User: The target is the RsbT antagonist protein RsbS: MAPVPVLALGDVLLVSLQGELHDGMAEQLQQDLSERIATAGVTGVVIDISGVEIVDSFLGRVLAEIASTARLLAARTVLAGMRPAVAITLVELGLTLPGLTTALDVDRALELLSQRGR

The starting nanobody, numbered sequentially rather than by an antibody scheme, is: QVQLQESGGGLVQPGGSLRLSCAASGFTFSDNFMNWVRQAPGEGREWVSSIISSGSVTIYADSVKGRFTIARDNVKNTLYLLMDSLKSDDTAVYYCARYNLGKRMKGGNGFSWGQGTQVTVSS

In silico complex, binder last:
């Protein structure tokens, strides 16, 4: 099982979700993010879900956990590229993503993170 | 077809300067954040710098901060890297890279690259 790629762009991490996220991959991703945020001085995480067409309660929970972990470690999380169908599904599943900011795409997410304290 | 063509590399003495260029075609350059990545002999690829589509936000690896400047010209579809105060540790092939989720879906890791341009810093 291949891990989800995590790219470092300075003090910002970029995660690209590929739509085949299994329990083991999600756990590995959470551990990788926690380690990098704790050791690398990371101040922001961008989660690019532009390639995600279908979302379920598992993915919603994974996103919430990432955002929660980042907040505890003083990093901000931006969800980039959410398709309208995905947004509708999250609302229908009753998933509240508190503290999670959205942006149209990765470009806007990077701009947003640069303005909020960098 | 996405095409990225790097140029401007060469042999330079420590403390010297170079300007790298990357001509881009096959995609809407002005809508994409762009990156420089480098690879030293026998090592993995190292991210160097990024610039968002508008050019208003630039990000640098700590190893190059204050020495390198990334810039873009959205009229000419060209990405630049101005390298000053070059050190031997900067010796690498430099790649222009576009982040693209579609490339990931074709088995890539989210970036499209050019062929690279060699930068050698030696006395």
């Amino acid at each position: 099982m291949a891990p989800v790629p995590v790219l470092a762009l300075g003090d910002v991490l970029l995660v690209s979700l590929q739509g085949e996220l299994h329990d083991g991959m999600a756990e590995q991703l959470q551990q990788d993010l926690s380690e990098r945020i704790a050791t690398a001085g990371v101040t922001g995480v961008v989660i690019d879900i532009s390639g995600v067409e279908i979302v379920d309660s598992f993915l919603g929970r994974v996103l919430a956990e990432i955002a929660s972990t980042a907040r505890l470690l003083a990093a901000r999380t931006v969800l980039a590229g959410m398709r309208p169908a995905v947004a509708i599904t999250l609302v229908e599943l009753g998933l509240t993503l508190p503290g999670l900011t959205t942006a149209l795409d990765v470009d806007r997410a990077l701009e947003l993170l640069s303005q909020r304290g960098r | 077809q996405v095409q990225l063509q790097e140029s401007g590399g060469g042999l330079v003495q420590p403390g010297g300067s170079l300007r790298l260029s990357c001509a881009a075609s096959g995609f809407t350059f002005s809508d994409n954040f762009m990156n420089w990545v480098r690879q030293a002999p026998g090592e993995g690829r190292e991210w160097v710098s990024s610039i968002i589509s508008s050019g208003s936000v630039t990000i640098y690896a700590d190893s190059v901060k204050g020495r390198f400047t990334i810039a873009r010209d959205n009229v000419k579809n060209t990405l630049y890297l101005l390298m000053d105060s070059l050190k031997s540790d900067d010796t690498a092939v430099y790649y222009c890279a576009r982040y693209n989720l579609g490339k990931r879906m074709k088995g890539g890791n989210g970036f499209s690259w050019g062929q690279g341009t060699q930068v050698t810093v030696s006395s």

Reply: Every structure and outcome here is a computed prediction, not a laboratory measurement.

User: Does tryptophan in place of Phe111, in the binder's CDR3, leave binding unchanged?

Reply: No, predicted binding goes down. Phe111 rests against Leu7 on a target strand, while the variant cannot be placed reliably. The larger ring may fit that spot less well. The starting design remains the reference, the design to beat.

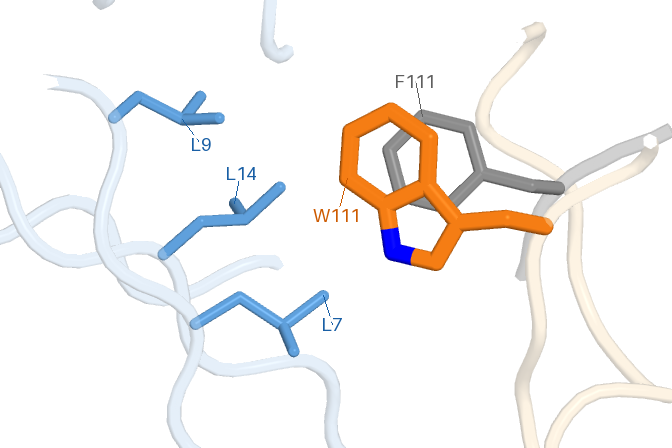
Tryptophan (orange) in place of Phe111 (gray), with target Leu7, Leu9 and Leu14 (blue). Only one of the repeated predictions is pictured each time, with dashes for its possible hydrogen bonds; a bond that most other predictions lack is treated as absent in the text.

User: Would tyrosine in place of Phe33 in CDR1, with glutamine in place of Leu101 in CDR3, make a stronger or a weaker candidate?

Reply: Much weaker, the prediction suggests. Phe33 lies against target Val106 and Leu110, and binder Leu101 against target Ser50. Both changes add polarity, but with no trustworthy pose for the variant, neither can be singled out. Both are dropped.

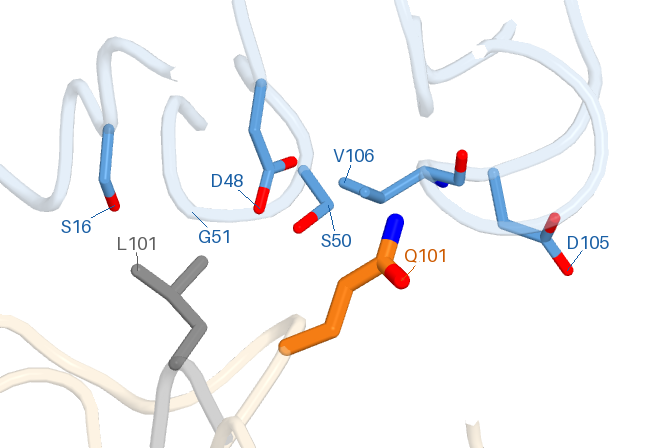
Glutamine in place of Leu101, with target Ser16, Asp48, Ser50 and Val106.

User: Should serine in place of Leu101 be considered a gain-of-binding change?

Reply: Yes, it is predicted to gain binding. Where leucine only leans on target Ser50, serine hydrogen-bonds to both Ser50 and Asp48. Binder Tyr99 also reaches target Val106, though binder Val57 loses target Glu111. A small side chain probably suits this polar patch better than a bulky, greasy one. This becomes the reference.

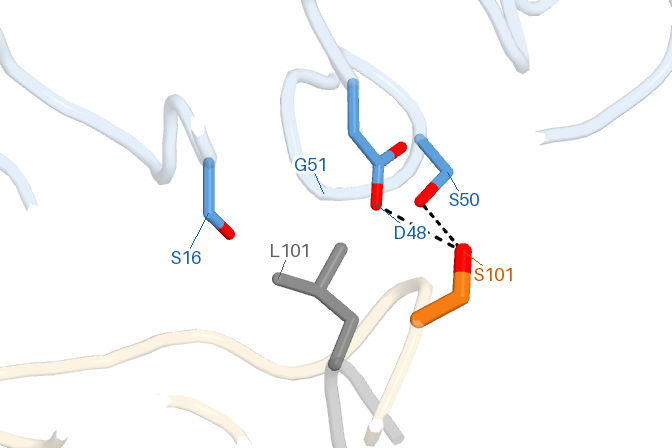
Serine in place of Leu101, with target Ser16, Asp48, Ser50 and Gly51.

User: Gain, loss or no change from alanine in place of Asn32 in CDR1 and glutamate in place of Arg104 in CDR3?

Reply: A predicted gain. Asn32 only grazes target Asp107, as Arg104 does target Gln18 and Gly19, and neither replacement makes a lasting contact. Elsewhere, binder Phe33 and Ile52 pick up target Leu9 and Asp107 respectively, and binder Ser56 hydrogen-bonds to target Glu111. Binder Ser101 loses both its hydrogen bonds, so they appear dispensable. The benefit seems indirect and cannot be assigned to either change. Both join the reference.

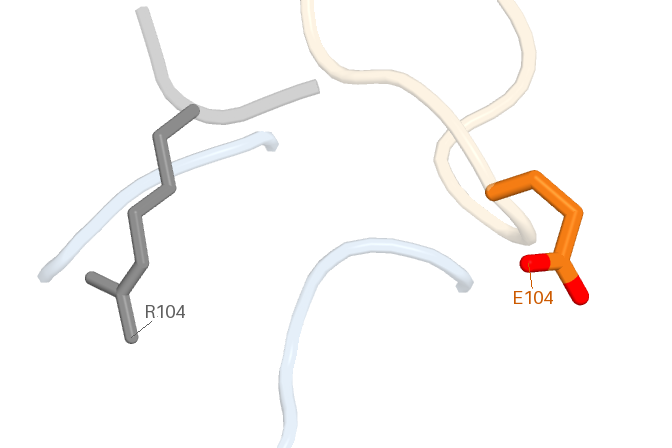
Glutamate in place of Arg104, with the old binder overlaid on the new pose and no target residue near enough to draw.

User: What's the likely effect of tyrosine in place of Ser53 in CDR2 and leucine in place of Gly102 in CDR3?

Reply: A loss in binding is expected. Tyrosine keeps serine's backbone hydrogen bond to target Asp107, but trades the side-chain bond for packing against Asp107 and Arg108. It also bonds to target Glu111, which binder Ser56 releases. Leucine retains glycine's backbone bond to target Ser50 and spreads over Ser16, Gln18, Ser50 and Gly51. Added contact does not help here, perhaps because it covers polar groups that prefer water. The reference stands.

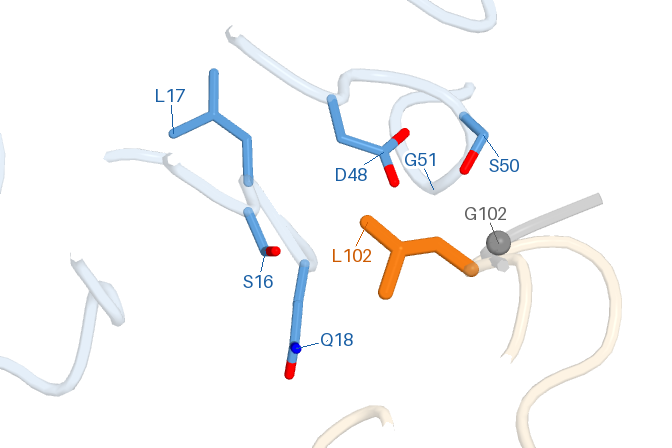
Leucine in place of Gly102, with target Ser16, Gln18, Ser50 and Gly51.

User: Does threonine in place of Lys106, in CDR3, leave binding unchanged?

Reply: Yes, predicted binding is about the same. Lysine forms a salt bridge with target Glu53, whereas threonine has no stable partner. The bridge seems to be worth little, as is common for charge pairs exposed to water. The reference keeps lysine.

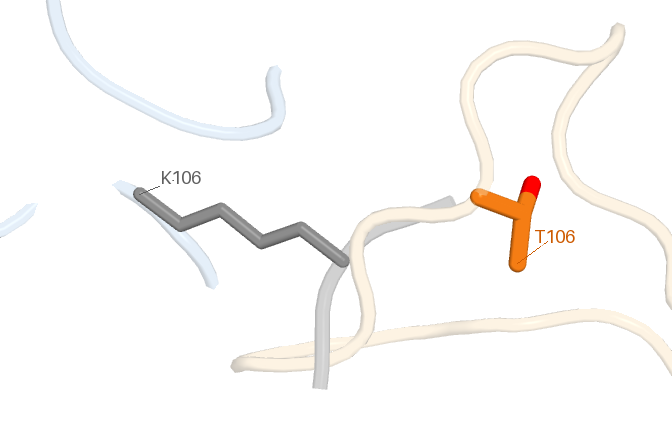
Threonine in place of Lys106, with the old binder overlaid on the new pose and no target residue near enough to draw.

User: Would tyrosine in place of Ile59 in CDR2, with serine in place of Gly108 in CDR3, make a stronger or a weaker candidate?

Reply: Neither; it is modelled as roughly equivalent. Isoleucine touches target Leu9, and tyrosine extends to Leu110 as well, while binder position 108 has no persistent contact either way. Binder Trp47 and Met105 gain target Leu7 and Asp48 respectively, and binder Phe33 exchanges target Val106 for Leu14. The packing seems rearranged without being improved, and neither change is kept.

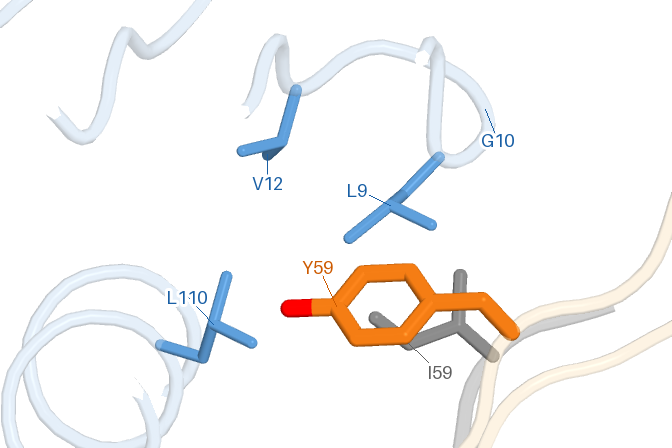
Tyrosine in place of Ile59, with target Leu9, Gly10, Val12 and Leu110.

User: Should tyrosine in place of Phe33, on its own, be considered a gain-of-binding change?

Reply: No, predicted binding falls sharply. Either ring sits against target Leu9, Val106 and Leu110, although in the variant binder Ile59 loses target Leu9 and binder Tyr99 loses target Ser16. The added hydroxyl probably pays a price for entering a hydrophobic patch without a hydrogen-bond partner. That could also account for the earlier step pairing it with Gln101. Phenylalanine stays.

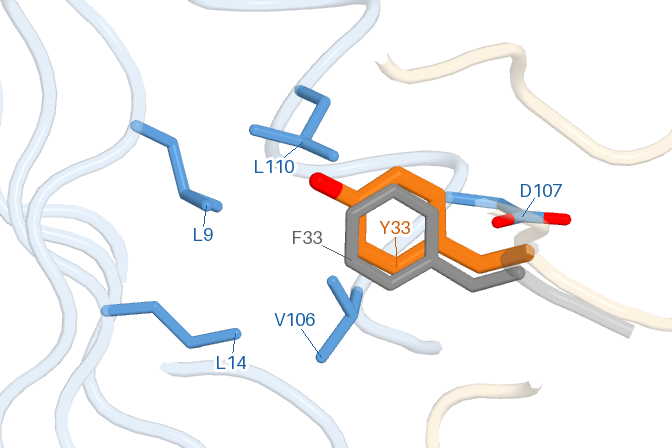
Tyrosine in place of Phe33, with target Leu9, Leu14, Val106 and Leu110.

User: Gain, loss or no change from threonine in place of Ser53 and, in CDR3, lysine in place of Gly110?

Reply: A predicted loss. Threonine holds the backbone bond to target Asp107, but its side chain only presses against the aspartate where serine's makes a hydrogen bond. Gly110 skims target Gln18, while lysine lies on target Ser16. Both Ser53 replacements give up the same bond, which suggests it matters, but each comes with a second change. The reference stands.

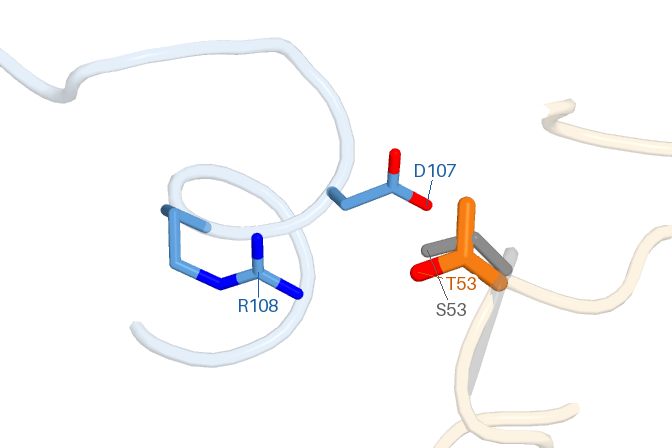
Threonine in place of Ser53, with target Asp107 and Arg108.

User: What's the likely effect of histidine in place of Asn100 and valine in place of Lys103, both in CDR3?

Reply: The prediction points to a loss in binding. Asn100 makes a backbone hydrogen bond to target Gln18, and histidine has no sustained contact. Lys103 only brushes target Arg83, and valine is similarly marginal beside Arg83 and Ser50. The missing bond may be responsible, though the two changes cannot be separated. Neither is kept.

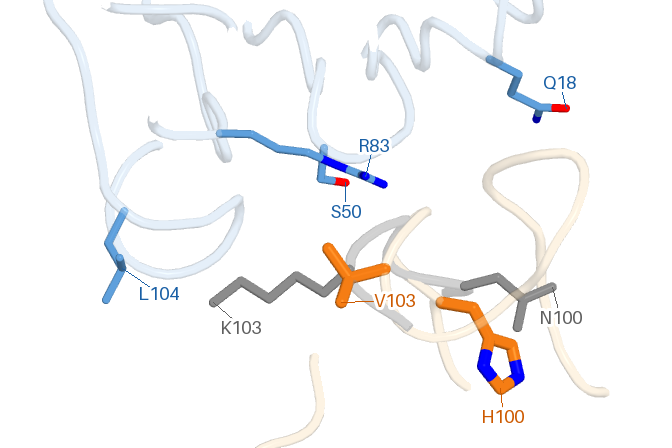
Valine in place of Lys103 and histidine in place of Asn100, with target Gln18, Ser50 and Arg83.

User: Does glutamine in place of Tyr99, in CDR3, leave binding unchanged?

Reply: No, computed binding goes far down. Tyr99 nestles against target Leu14, Ser16, Asp48 and Val106, and hydrogen-bonds to Ser16 and Asp48. The glutamine variant has no dependable pose. Tyrosine appears to suit this mixed surface by offering a ring to the hydrophobic residues and a hydroxyl to the polar ones, and it stays in the reference.

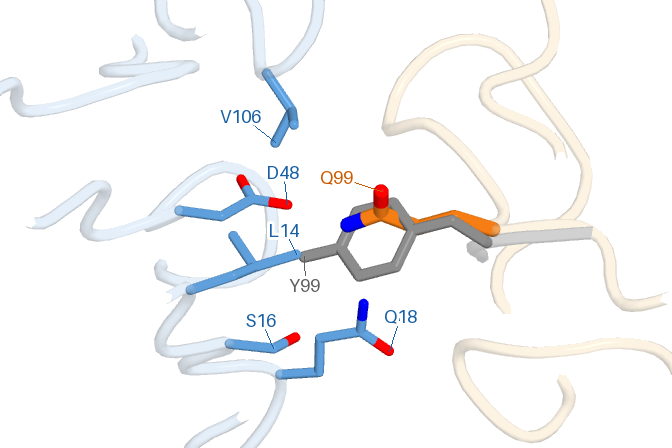
Glutamine in place of Tyr99, overlaid on the earlier design's pose, with target Leu14, Ser16, Asp48 and Val106.

User: Would asparagine in place of Ser54, in CDR2, make a stronger or a weaker candidate?

Reply: Neither; predicted binding is about equal. Serine hardly reaches target Glu111, while the longer asparagine hydrogen-bonds to it. The new bond may do little more than replace one with water. Serine is retained.

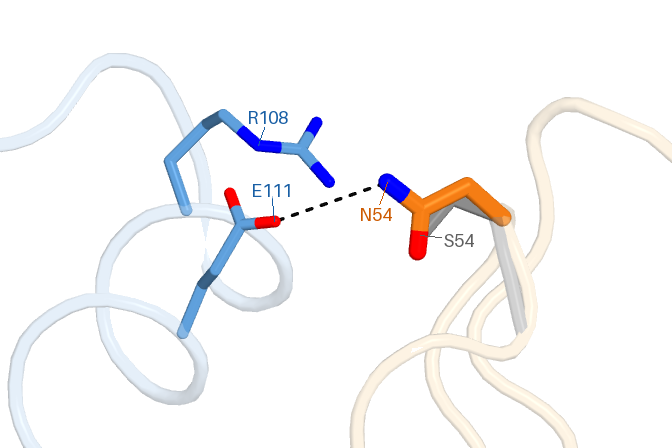
Asparagine in place of Ser54, with target Arg108 and Glu111.

User: Should leucine in place of Tyr99, with threonine in place of Gly102, be considered a gain-of-binding variant?

Reply: No, it suffers a large predicted loss. In the reference, Tyr99 supplies packing and hydrogen bonds, and the Gly102 backbone bonds to target Ser50. The variant cannot be positioned with confidence. Given the glutamine result, removing tyrosine is a plausible cause, though threonine may contribute. Both changes are dropped.

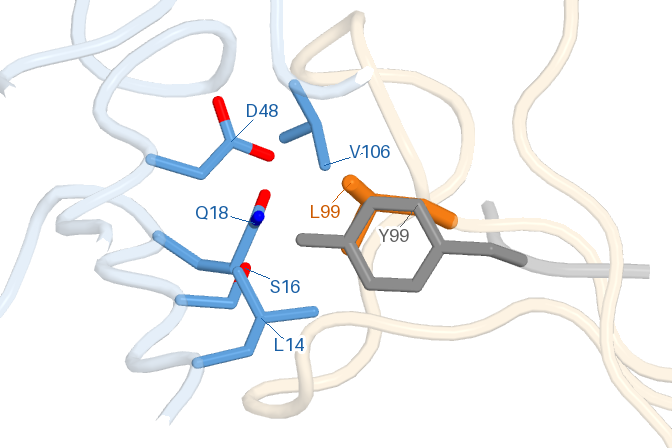
Leucine in place of Tyr99, with target Leu14, Ser16, Asp48 and Val106.

User: Gain, loss or no change from glycine in place of Lys103 and tryptophan in place of Phe111?

Reply: A loss, as modelled. Binder position 103 remains at the fringe near target Arg83, with glycine also grazing target Gly51, and tryptophan meets target Leu7 just as phenylalanine does. These contacts do not explain the drop, but it agrees with the step that tries tryptophan alone. The reference stands.

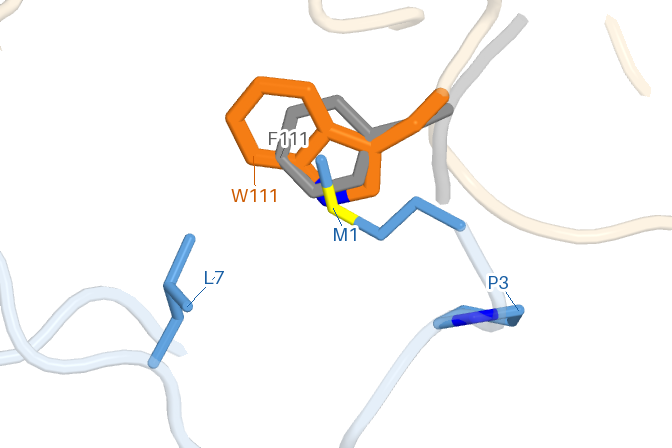
Tryptophan in place of Phe111, with target Met1, Pro3 and Leu7.

User: What's the likely effect of alanine in place of Ser101 and tyrosine in place of Gly110?

Reply: A gain in binding is expected. Gly110 scarcely meets the target, whereas tyrosine covers target Pro5, Leu7, Val15 and Ser16 and hydrogen-bonds to the backbones of Pro5 and Ser16. Alanine, like serine, makes only glancing contact around target Ser50, and binder Tyr99 loses its packing against target Ser16. The newly covered surface is the likelier cause, though neither change is tested alone. Both enter the reference.

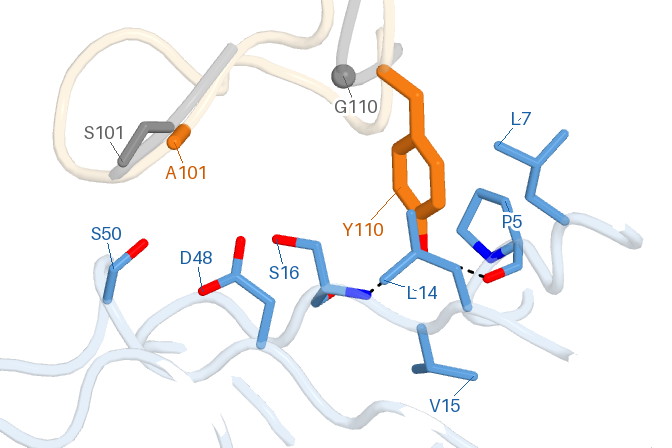
Tyrosine in place of Gly110 and alanine in place of Ser101, with target Pro5, Leu7, Val15, Ser16, Asp48 and Ser50.

User: Do asparagine in place of Ile52 and valine in place of Ile59, both in CDR2, leave binding unchanged?

Reply: No, predicted binding drops steeply. Ile52 lies along the target helix at Asp107, Leu110 and Glu111. Asparagine keeps Asp107 and hydrogen-bonds to Glu111, but abandons Leu110. Valine settles on target Leu9, which Ile59 only brushes in this reference. Binder Val57 also loses target Ser114, and binder Tyr110 loses target Leu7 and its bond to Pro5. Reduced hydrophobic cover on the helix may loosen the whole interface, though valine could share the blame. Neither is kept.

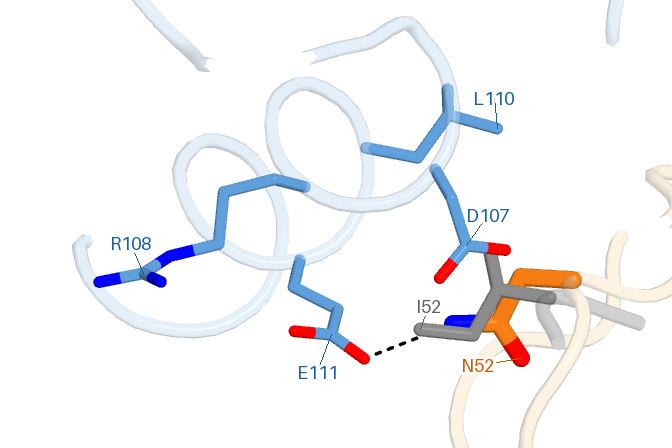
Asparagine in place of Ile52, with target Asp107, Arg108, Leu110 and Glu111.

User: Would methionine in place of Tyr110 make a stronger or a weaker candidate?

Reply: Neither; the two are predicted to bind about equally. Methionine lacks tyrosine's hydrogen bonds to the target backbone, but still covers target Pro5 and Leu7 and adds Leu14. This suggests that hydrophobic packing matters more here than those bonds. The reference keeps tyrosine.

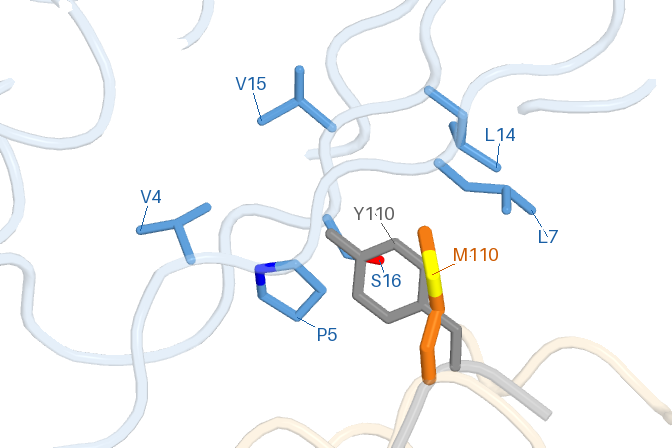
Methionine in place of Tyr110, with target Pro5, Leu7, Leu14 and Ser16.

User: Which design ranks best overall?

Reply: The one carrying Ala32, Ala101, Glu104 and Tyr110. It is predicted to bind far better than the start, with a confidently modelled interface.

Its sequence is: QVQLQESGGGLVQPGGSLRLSCAASGFTFSDAFMNWVRQAPGEGREWVSSIISSGSVTIYADSVKGRFTIARDNVKNTLYLLMDSLKSDDTAVYYCARYNAGKEMKGGNYFSWGQGTQVTVSS

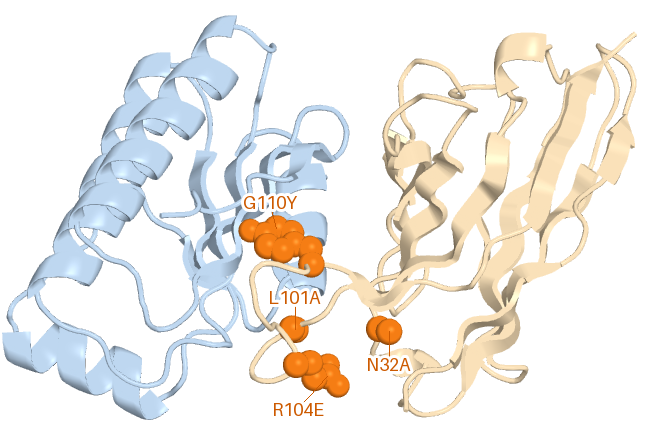
The whole final complex, with the target pale blue, the binder pale orange and side chains that differ from the start as orange spheres.

User: What does this target want from a binder?

Reply: The predictions favor hydrophobic side chains over the target's Leu7, Leu9, Leu14, Val106 and Leu110, with hydrogen bonds around them. The clearest preferences in the binder are phenylalanine at 33, tyrosine at 99 to pack and bond to target Asp48, and phenylalanine over tryptophan at 111. Position 101 does best with a small residue, serine or alanine. With less certainty, because the evidence involves paired changes, they favor isoleucine at 52 against the target helix, serine at 53 beside target Asp107, glycine at 102, and tyrosine or methionine at 110 over target Pro5 and Leu7.

They argue against adding a hydroxyl at binder position 33, removing the ring at 99, enlarging 111, putting leucine at 101 and, probably, making 52 polar. A single peripheral hydrogen bond or salt bridge, as at binder positions 54 and 106, makes little predicted difference.